Side-chain changes in a minibinder against LolB

The target is the bacterial outer-membrane lipoprotein LolB.

Target sequence: MKWTQVGLLLLTGCSFLLREPSLDPDEVMARLKATVRYVRDFEAEAEVSEGGTGWLRAHVWASRPGKVRIEISDPLRIRVFNIWVRGGLVTLWTEKGKVDLKWPLPPLNLVALVCGLPDVEEGELLSFRSEKEGCELTVRKRGTVHRMSLGRRYLLIREEYRDEGGGLLGKRILDEYVKIGRVSLPRRMSFFWDGRKVEVRFLWQKVNQGLSDEIFEPEVG

Starting binder sequence: MESRRERLRVRKNNSSELRRFLRRIQRFADEKSSAVVSLLGFLIYFVGGGDDDEIEFVVDYRD

Backbone model:
């Protein structure tokens, strides 16, 4: 093998990972699940806005199983608030007090949601459609139906959340993909629901750092 | 120090109840944090769930 062939292989990553696309639904699902399972934790800093206003800086941590922490910081204001998500609990803590929500969450991969991967580890595949440059798949998950549009190399570009009757509850759009470790993740995500739009732009992203569990535990008192 | 507790019930597929709840929590955070509160509502609305459509929220206020 010549050096140019080795260089091309290294530039495109592992050749077997880049040899897809496949039109076999089971193979696509297996690849998506493998990618999702690879990301065990995620850390990032982002700018977040709603409707083009509100320039907040957010620090995001996520770890399996189902743990997320978001910390808002503003250089002009020391800290705004913290949000923890773990198990069936969500805690919001601000200067004005604490809000606890008890919500029995099904087993969801919140890391995938936060970092921009399709959450396909669980659920029933309802439909699959090949496209010339990707595919569309639909998965039923506890009470919602997720319709996912995958582009080149099976990168998630759009995910719709629908009720059982097909009504649109919300969606996300993902783009500006960058390679982080062995996966490609979106630098930008836009969330649309109930007439609202929230845009997330990652300033930097890291995966699989072995985040400490203490990050995801609210302080006492 | 004053502590107050409030209980709210929100149906998963009722956006009006979810919107009312989020507005109440948004007053708790300031107006500039509304984007993060909105994203929390989106996460709760779409990734939260159980076997039933109702969710109980317990809000503990400080001061």
């Amino acid at each position: 093998m010549k050096w140019t062939q080795v260089g091309l292989l290294l530039l495109t990553g592992c050749s077997f990972l880049l040899r897809e696309p496949s039109l076999d639904p089971d193979e696509v699902m297996a690849r998506l699940k493998a990618t999702v399972r690879y990301v065990r934790d995620f850390e990032a800093e982002a700018e977040v806005s709603e409707g083009g206003t509100g320039w907040l800086r957010a620090h995001v941590w996520a770890s399996r199983p189902g743990k997320v922490r978001i910390e808002i910081s503003d250089p002009l204001r020391i800290r705004v608030f913290n949000i923890w998500v773990r198990g069936g609990l969500v805690t919001l803590w601000t200067e004005k007090g604490k809000v606890d929500l008890k919500w029995p969450l099904p087993p969801l991969n919140l890391v995938a949601l936060v970092c921009g991967l399709p959450d396909v580890e669980e659920g029933e595949l309802l439909s699959f459609r090949s496209e010339k440059e990707g595919c569309e798949l639909t998965v039923r998950k506890r009470g919602t139906v997720h319709r996912m549009s995958l582009g080149r190399r099976y990168l998630l570009i759009r995910e719709e959340y629908r009720d059982e009757g097909g009504g649109l509850l919300g969606k996300r759009i993902l783009d500006e993909y960058v390679k982080i470790g062995r996966v490609s993740l979106p630098r930008r995500m836009s969330f649309f629901w109930d007439g609202r739009k929230v845009e997330v732009r990652f300033l930097w992203q890291k995966v699989n750092q072995g985040l400490s569990d203490e990050i995801f535990e609210p302080e006492v008192g | 120090m004053e502590s107050r507790r409030e209980r709210l019930r929100v149906r998963k597929n009722n956006s009006s109840e979810l919107r009312r709840f989020l507005r109440r929590i948004q007053r708790f955070a300031d107006e500039k944090s509304s984007a993060v509160v909105s994203l929390l509502g989106f996460l709760i609305y779409f990734v939260g769930g159980g076997d039933d459509d109702e969710i109980e929220f317990v809000v503990d206020y400080r001061d």

All structures and binding effects described here are predicted by computation, and none has been measured.

1. Swap in F42D/V47Y/I55E and the binder ends up far weaker, by prediction, than the starting design, which remains the template, the best design so far. Originally, binder F42 lies against target Y161, F191 and W193, V47 against target L113, and I55 against target W103. The mutant cannot be placed reliably. Putting carboxylates on these nonpolar surfaces is probably costly, though no single mutation can be blamed.

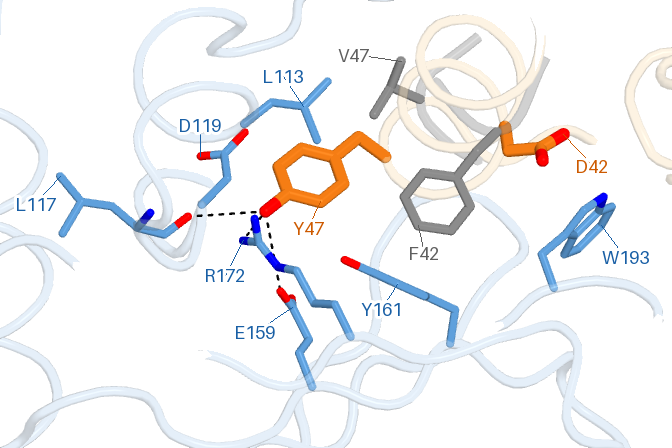
V47Y and F42D near target L113, Y161 and W193, with old side chains gray, new ones orange and target residues blue. These views use one predicted model apiece and draw its polar contacts as dashes; a bond that most other predictions lack is treated as absent in the text.

2. Should the binder carry E56F, its predicted affinity will hold about steady. Binder E56, in the C-terminal strand, only grazes target K102, whereas F56 makes a backbone hydrogen bond with it. That bond needs no particular side chain, and the ring finds no evident partner.

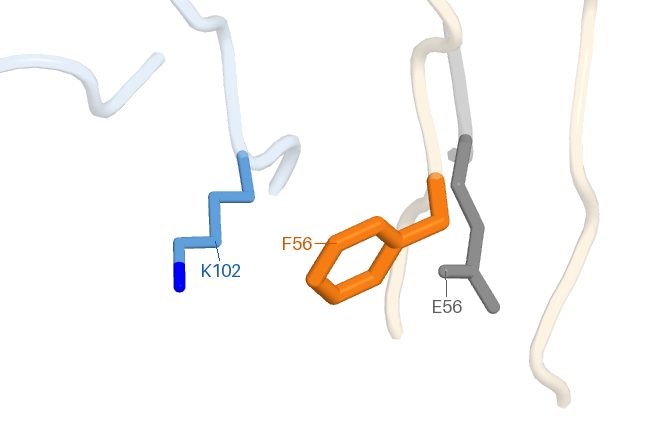
E56F beside target K102.

3. Were the binder to take on V59R/D60S/R62L, the expected result would be a loss of binding. In the template, V59 rests on target V99, while D60 and R62 pair through their backbones with target K98 and K96. The mutant has no dependable modelled position, so disruption of this strand pairing is only a possible cause.

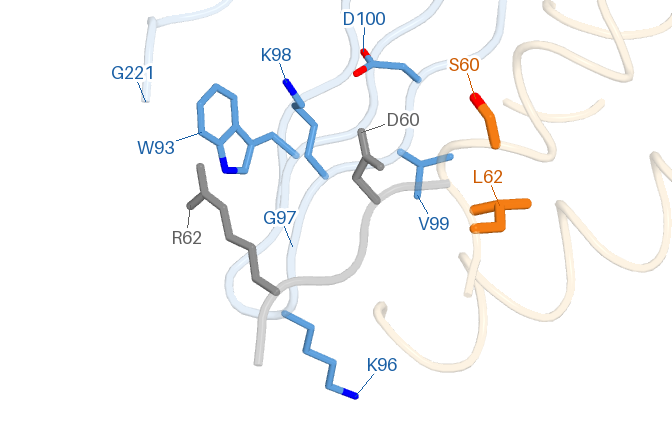
R62L and D60S laid onto the template's pose, near target K96, K98 and D100.

4. For D30I/F42W/R62H, computed binding is essentially steady. Binder I30 gives up a salt bridge to target R77, and H62 shifts the backbone pairing from target K96 to K98. In the binder's second helix, W42 keeps target Y161 and W193 and exchanges F191 for G170. A larger aromatic ring seems tolerable here, at least in this combination.

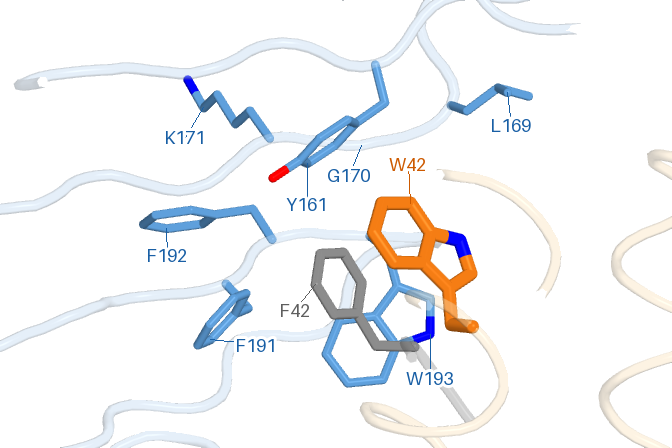
F42W among target Y161, G170, F191 and W193.

5. Here is what F46V does to this binder: it raises predicted affinity greatly. Binder F46, in the second helix, touches target L169 and W193; valine keeps both and also reaches target Y161 and G170. The smaller side chain probably lets the helix settle closer, consistent with binder F42 now meeting target K171. This mutant becomes the template.

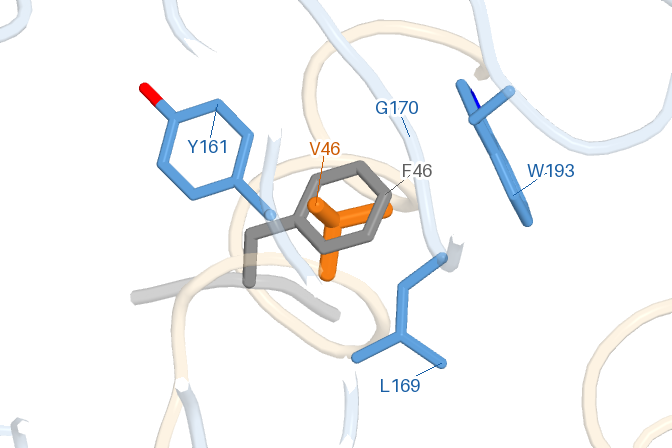
F46V among target Y161, L169, G170 and W193.

6. Swap in F42M and the binder ends up weaker in the prediction. Methionine retains target Y161, F191 and W193 but loses G170 and K171, and binder A35 parts from target V48, S49 and E50. A flexible chain apparently supports the helix less well than a flat ring in this aromatic site.

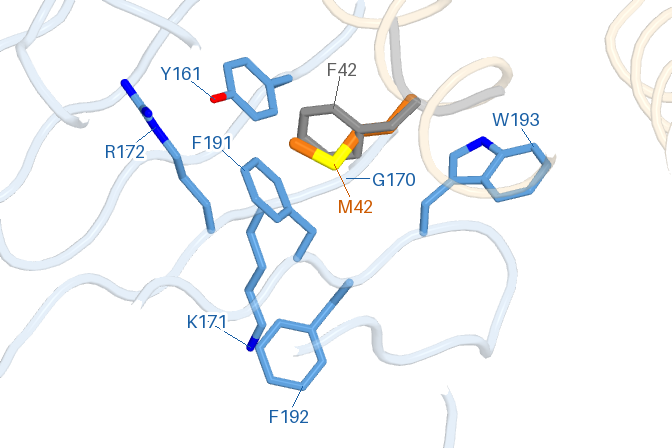
F42M near target Y161, G170, K171, F191 and W193.

7. Should the binder carry R62E, its affinity is expected to stay about level. Either side chain lies against target K96 and G97, and the backbone hydrogen bond to K96 persists. Tolerance of a charge reversal suggests that this position works mainly through its backbone.

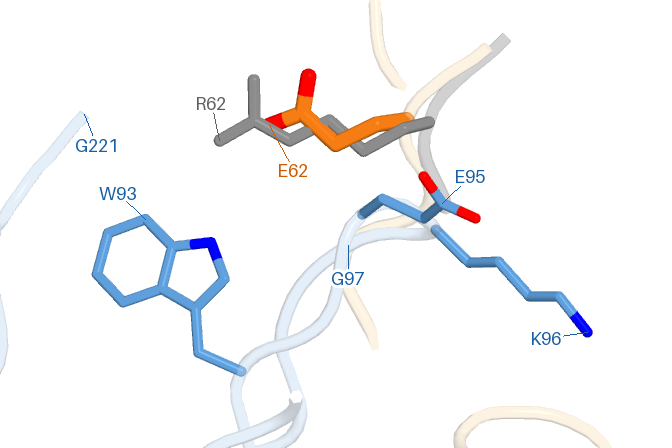
R62E beside target K96 and G97.

8. Were the binder to take on K32L, the result would be little change in modelled binding. The binder's loop lysine only brushes target G54 and L56, while leucine settles on target F81. Losses elsewhere, including the contact of binder L22 with target W193, may offset this nonpolar gain.

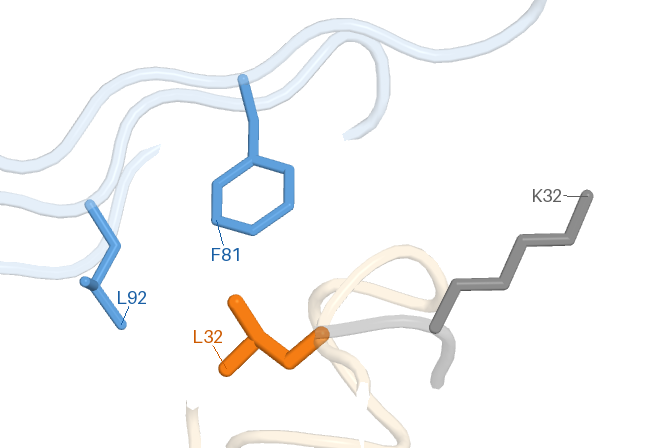
K32L near target F81 and L92, with the old binder laid onto the new pose.

9. For E56D, predicted binding is higher. In the current template, binder E56 has a backbone hydrogen bond to target K102; the shorter aspartate merely skims target K102, W103 and P104. Elsewhere, binder S33 gains a hydrogen bond to the backbone of target G54. These contacts do not clearly explain the gain. The template now carries F46V/E56D.

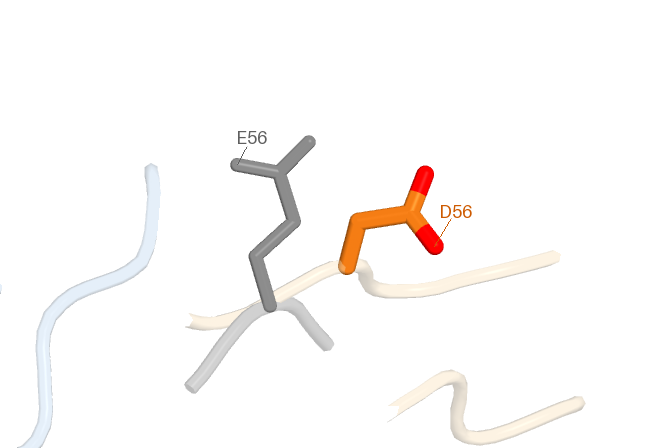
E56D, with the old binder laid onto the new pose and no target residue near enough to draw.

10. What L18V does to this binder is lower its computed affinity. Both residues touch target W193 from the binder's first helix, but the mutant loses the hydrogen bonds from binder S15 to target D194 and from binder S33 to target G54. Valine is shorter and less suited to a helix, so it may keep its contact at the cost of shifting the surrounding structure.

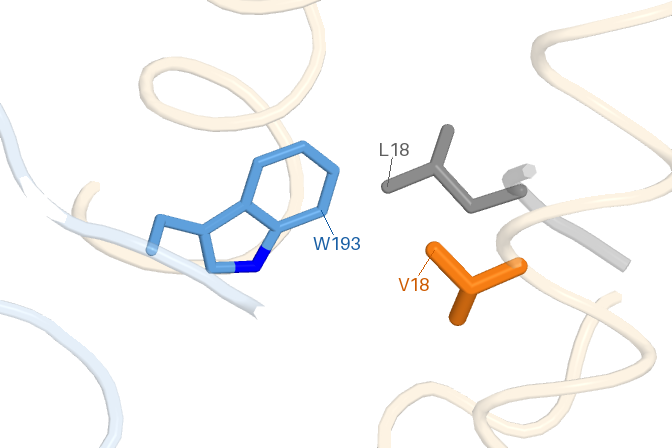
L18V against target W193.

11. Swap in K32E/A35P/L43V and the binder is predicted to end up much weaker. Binder K32 hardly engages the target, whereas E32 approaches the like charge of target D74. Binder P35 adds target L56 to alanine's contacts, and V43 keeps target W103 but loses V85. Repulsion, a constrained backbone and reduced packing could each contribute.

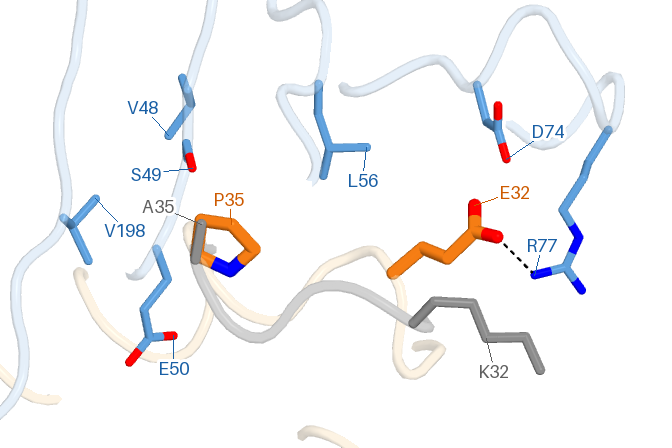
A35P and K32E near target V48, E50, L56 and D74.

12. Should the binder carry V36F, its modelled affinity will scarcely move. Binder V36 touches target I72, and the ring extends to target V48, L56, A58 and I70 as well. Meanwhile, binder A29 loses target T94, and binder S33 loses target G54 and L56. There seems to be room for bulk, with no net reward for filling it.

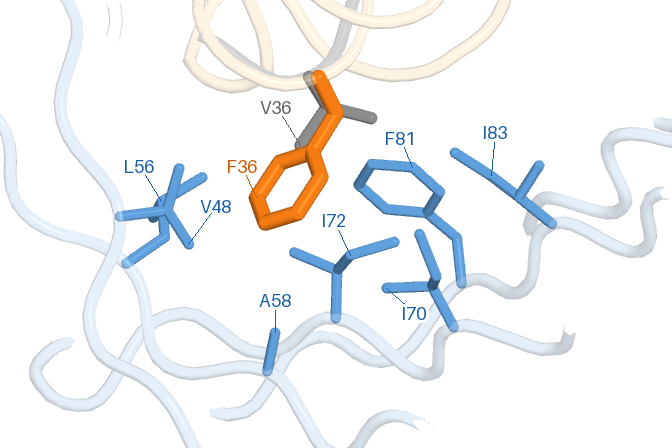
V36F among target V48, L56, A58, I70 and I72.

13. Were the binder to take on S15L/K32N/V58E, the result would be an improvement in predicted binding. Binder L15 replaces a hydrogen bond to target D194 with packing, N32 stays at the margin, and E58 keeps the backbone bond to target K102. Leucine may stabilize the first helix, and glutamate may complement the nearby lysine, but neither effect is isolated. All three mutations join the template.

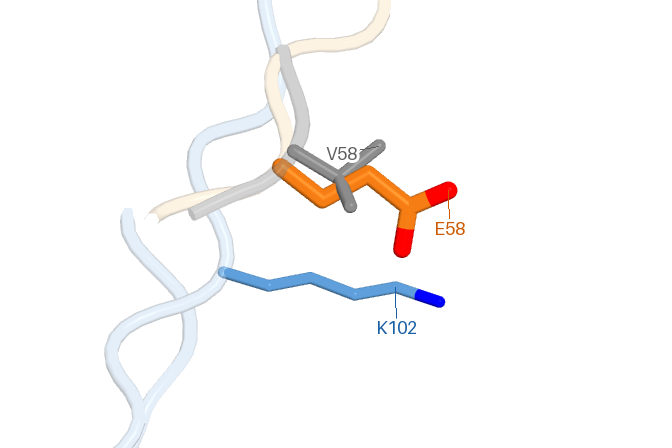
V58E beside target K102.

14. For L39F, expected binding is lower. Binder L39 fits against target F191 and V198; phenylalanine keeps F191 but trades V198 for target I70. Along the same helix, binder A35 loses target E50 and I44 moves from target L101 to W103, suggesting that the ring nudges the helix out of its preferred seat.

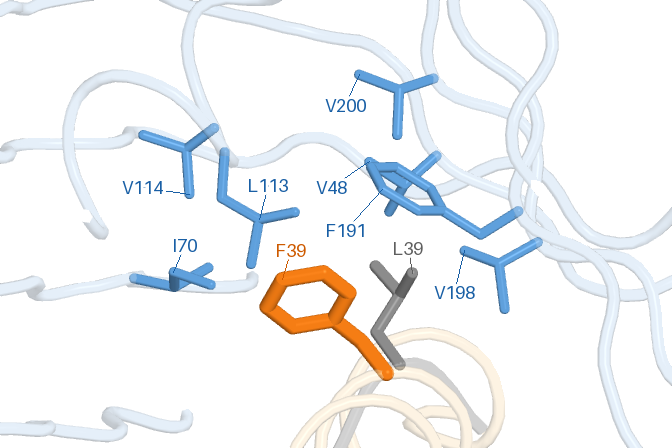
L39F near target I70, F191 and V198.

15. Here is what R19Q/F28Y/F42L does: it lowers predicted affinity sharply. At binder position 19, a salt bridge with target D194 becomes a hydrogen bond. Binder F28 spans target T94 and K96 through V99, but the more polar tyrosine retains only V99. Binder L42 keeps its aromatic neighbours without offering them a ring. Any of these changes may share in the loss.

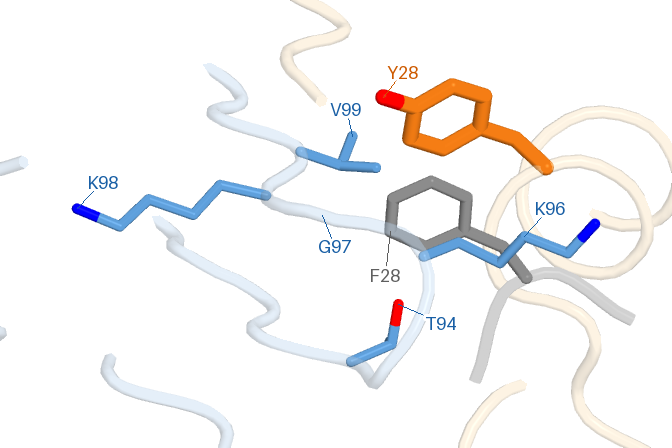
F28Y near target T94, K96, G97, K98 and V99.

16. Swap in S33L and the binder ends up much like the template in computed binding. Serine and leucine both touch target F81, so the larger loop residue gains no new partner. Elsewhere, binder I44 gains target W103, while binder S38 loses its hydrogen bond to target R196.

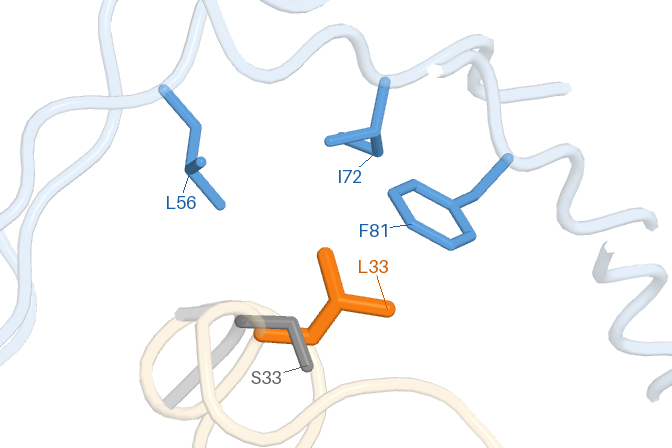
S33L near target L56, I72 and F81.

17. Should the binder carry A35P/G49E/E54D, its affinity is predicted to fall. Binder positions 49 and 54 previously have no lasting contacts; now E49 forms a salt bridge with target R142, and D54 skims target K102 through P104. Binder P35 exchanges target E50 for L56. Proline also appears in mutant 11, making strain in the second helix a plausible cause, though it is never tested alone.

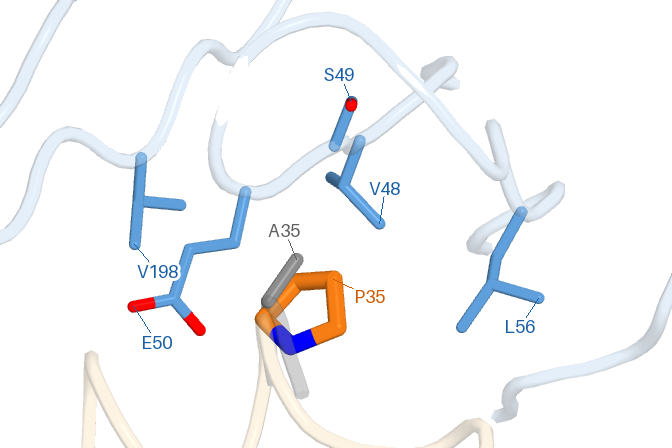
A35P beside target V48, S49, E50 and L56.

18. Were the binder to take on D60V, there would be no appreciable change in predicted binding. Valine removes a like-charge approach to target D100, and the backbone bond moves from that residue to target K98. Any relief may be cancelled as binder L43 loses target V85 and binder F57 loses target W103. The template stands.

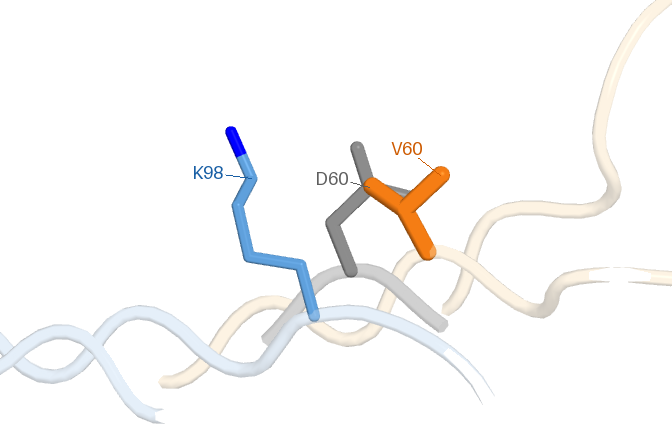
D60V beside target K98, with the old binder laid onto the new pose.

The best design is mutant 13, which carries S15L/K32N/F46V/E56D/V58E relative to the start. It is predicted to bind far better than the starting design, and its interface is modelled with confidence.

Final binder sequence: MESRRERLRVRKNNLSELRRFLRRIQRFADENSSAVVSLLGFLIYVVGGGDDDEIDFEVDYRD

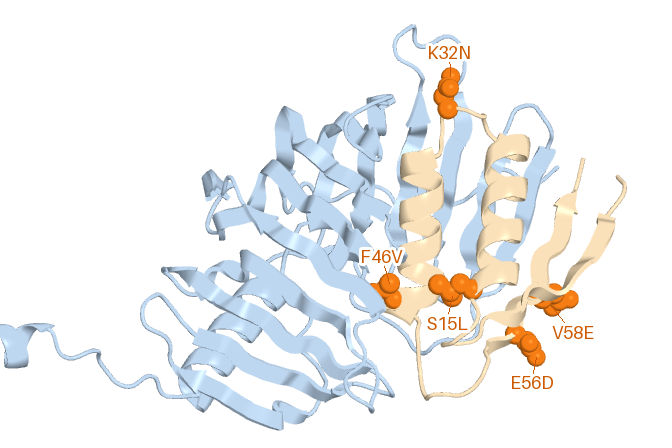
The final complex, with the target pale blue, the binder pale orange and side chains that differ from the start as orange spheres.

The predictions favor a binder whose second helix fits closely into the target's nonpolar surface around Y161, L169, F191 and W193. The clearest preference is for compact valine over phenylalanine at binder position 46. Position 42 does best with an aromatic ring, and position 39 prefers leucine to phenylalanine. Position 36 accepts either valine or phenylalanine. In the first helix, leucine at 18 is favored over valine against target W193. Keeping binder R19, F28, A35 and L43 also looks prudent, although that evidence comes only from combined mutations.

The binder's C-terminal strand pairs with target K98 through K102 by backbone hydrogen bonds, and tolerates valine at 60 or glutamate at 62. The predictions favor aspartate at binder position 56, and L15, N32 and E58 as a group. They disfavor the combinations that put acids at binder positions 42 and 55, proline at 35 or arginine at 59, and they give no reward for extra nonpolar bulk at loop positions 32 and 33.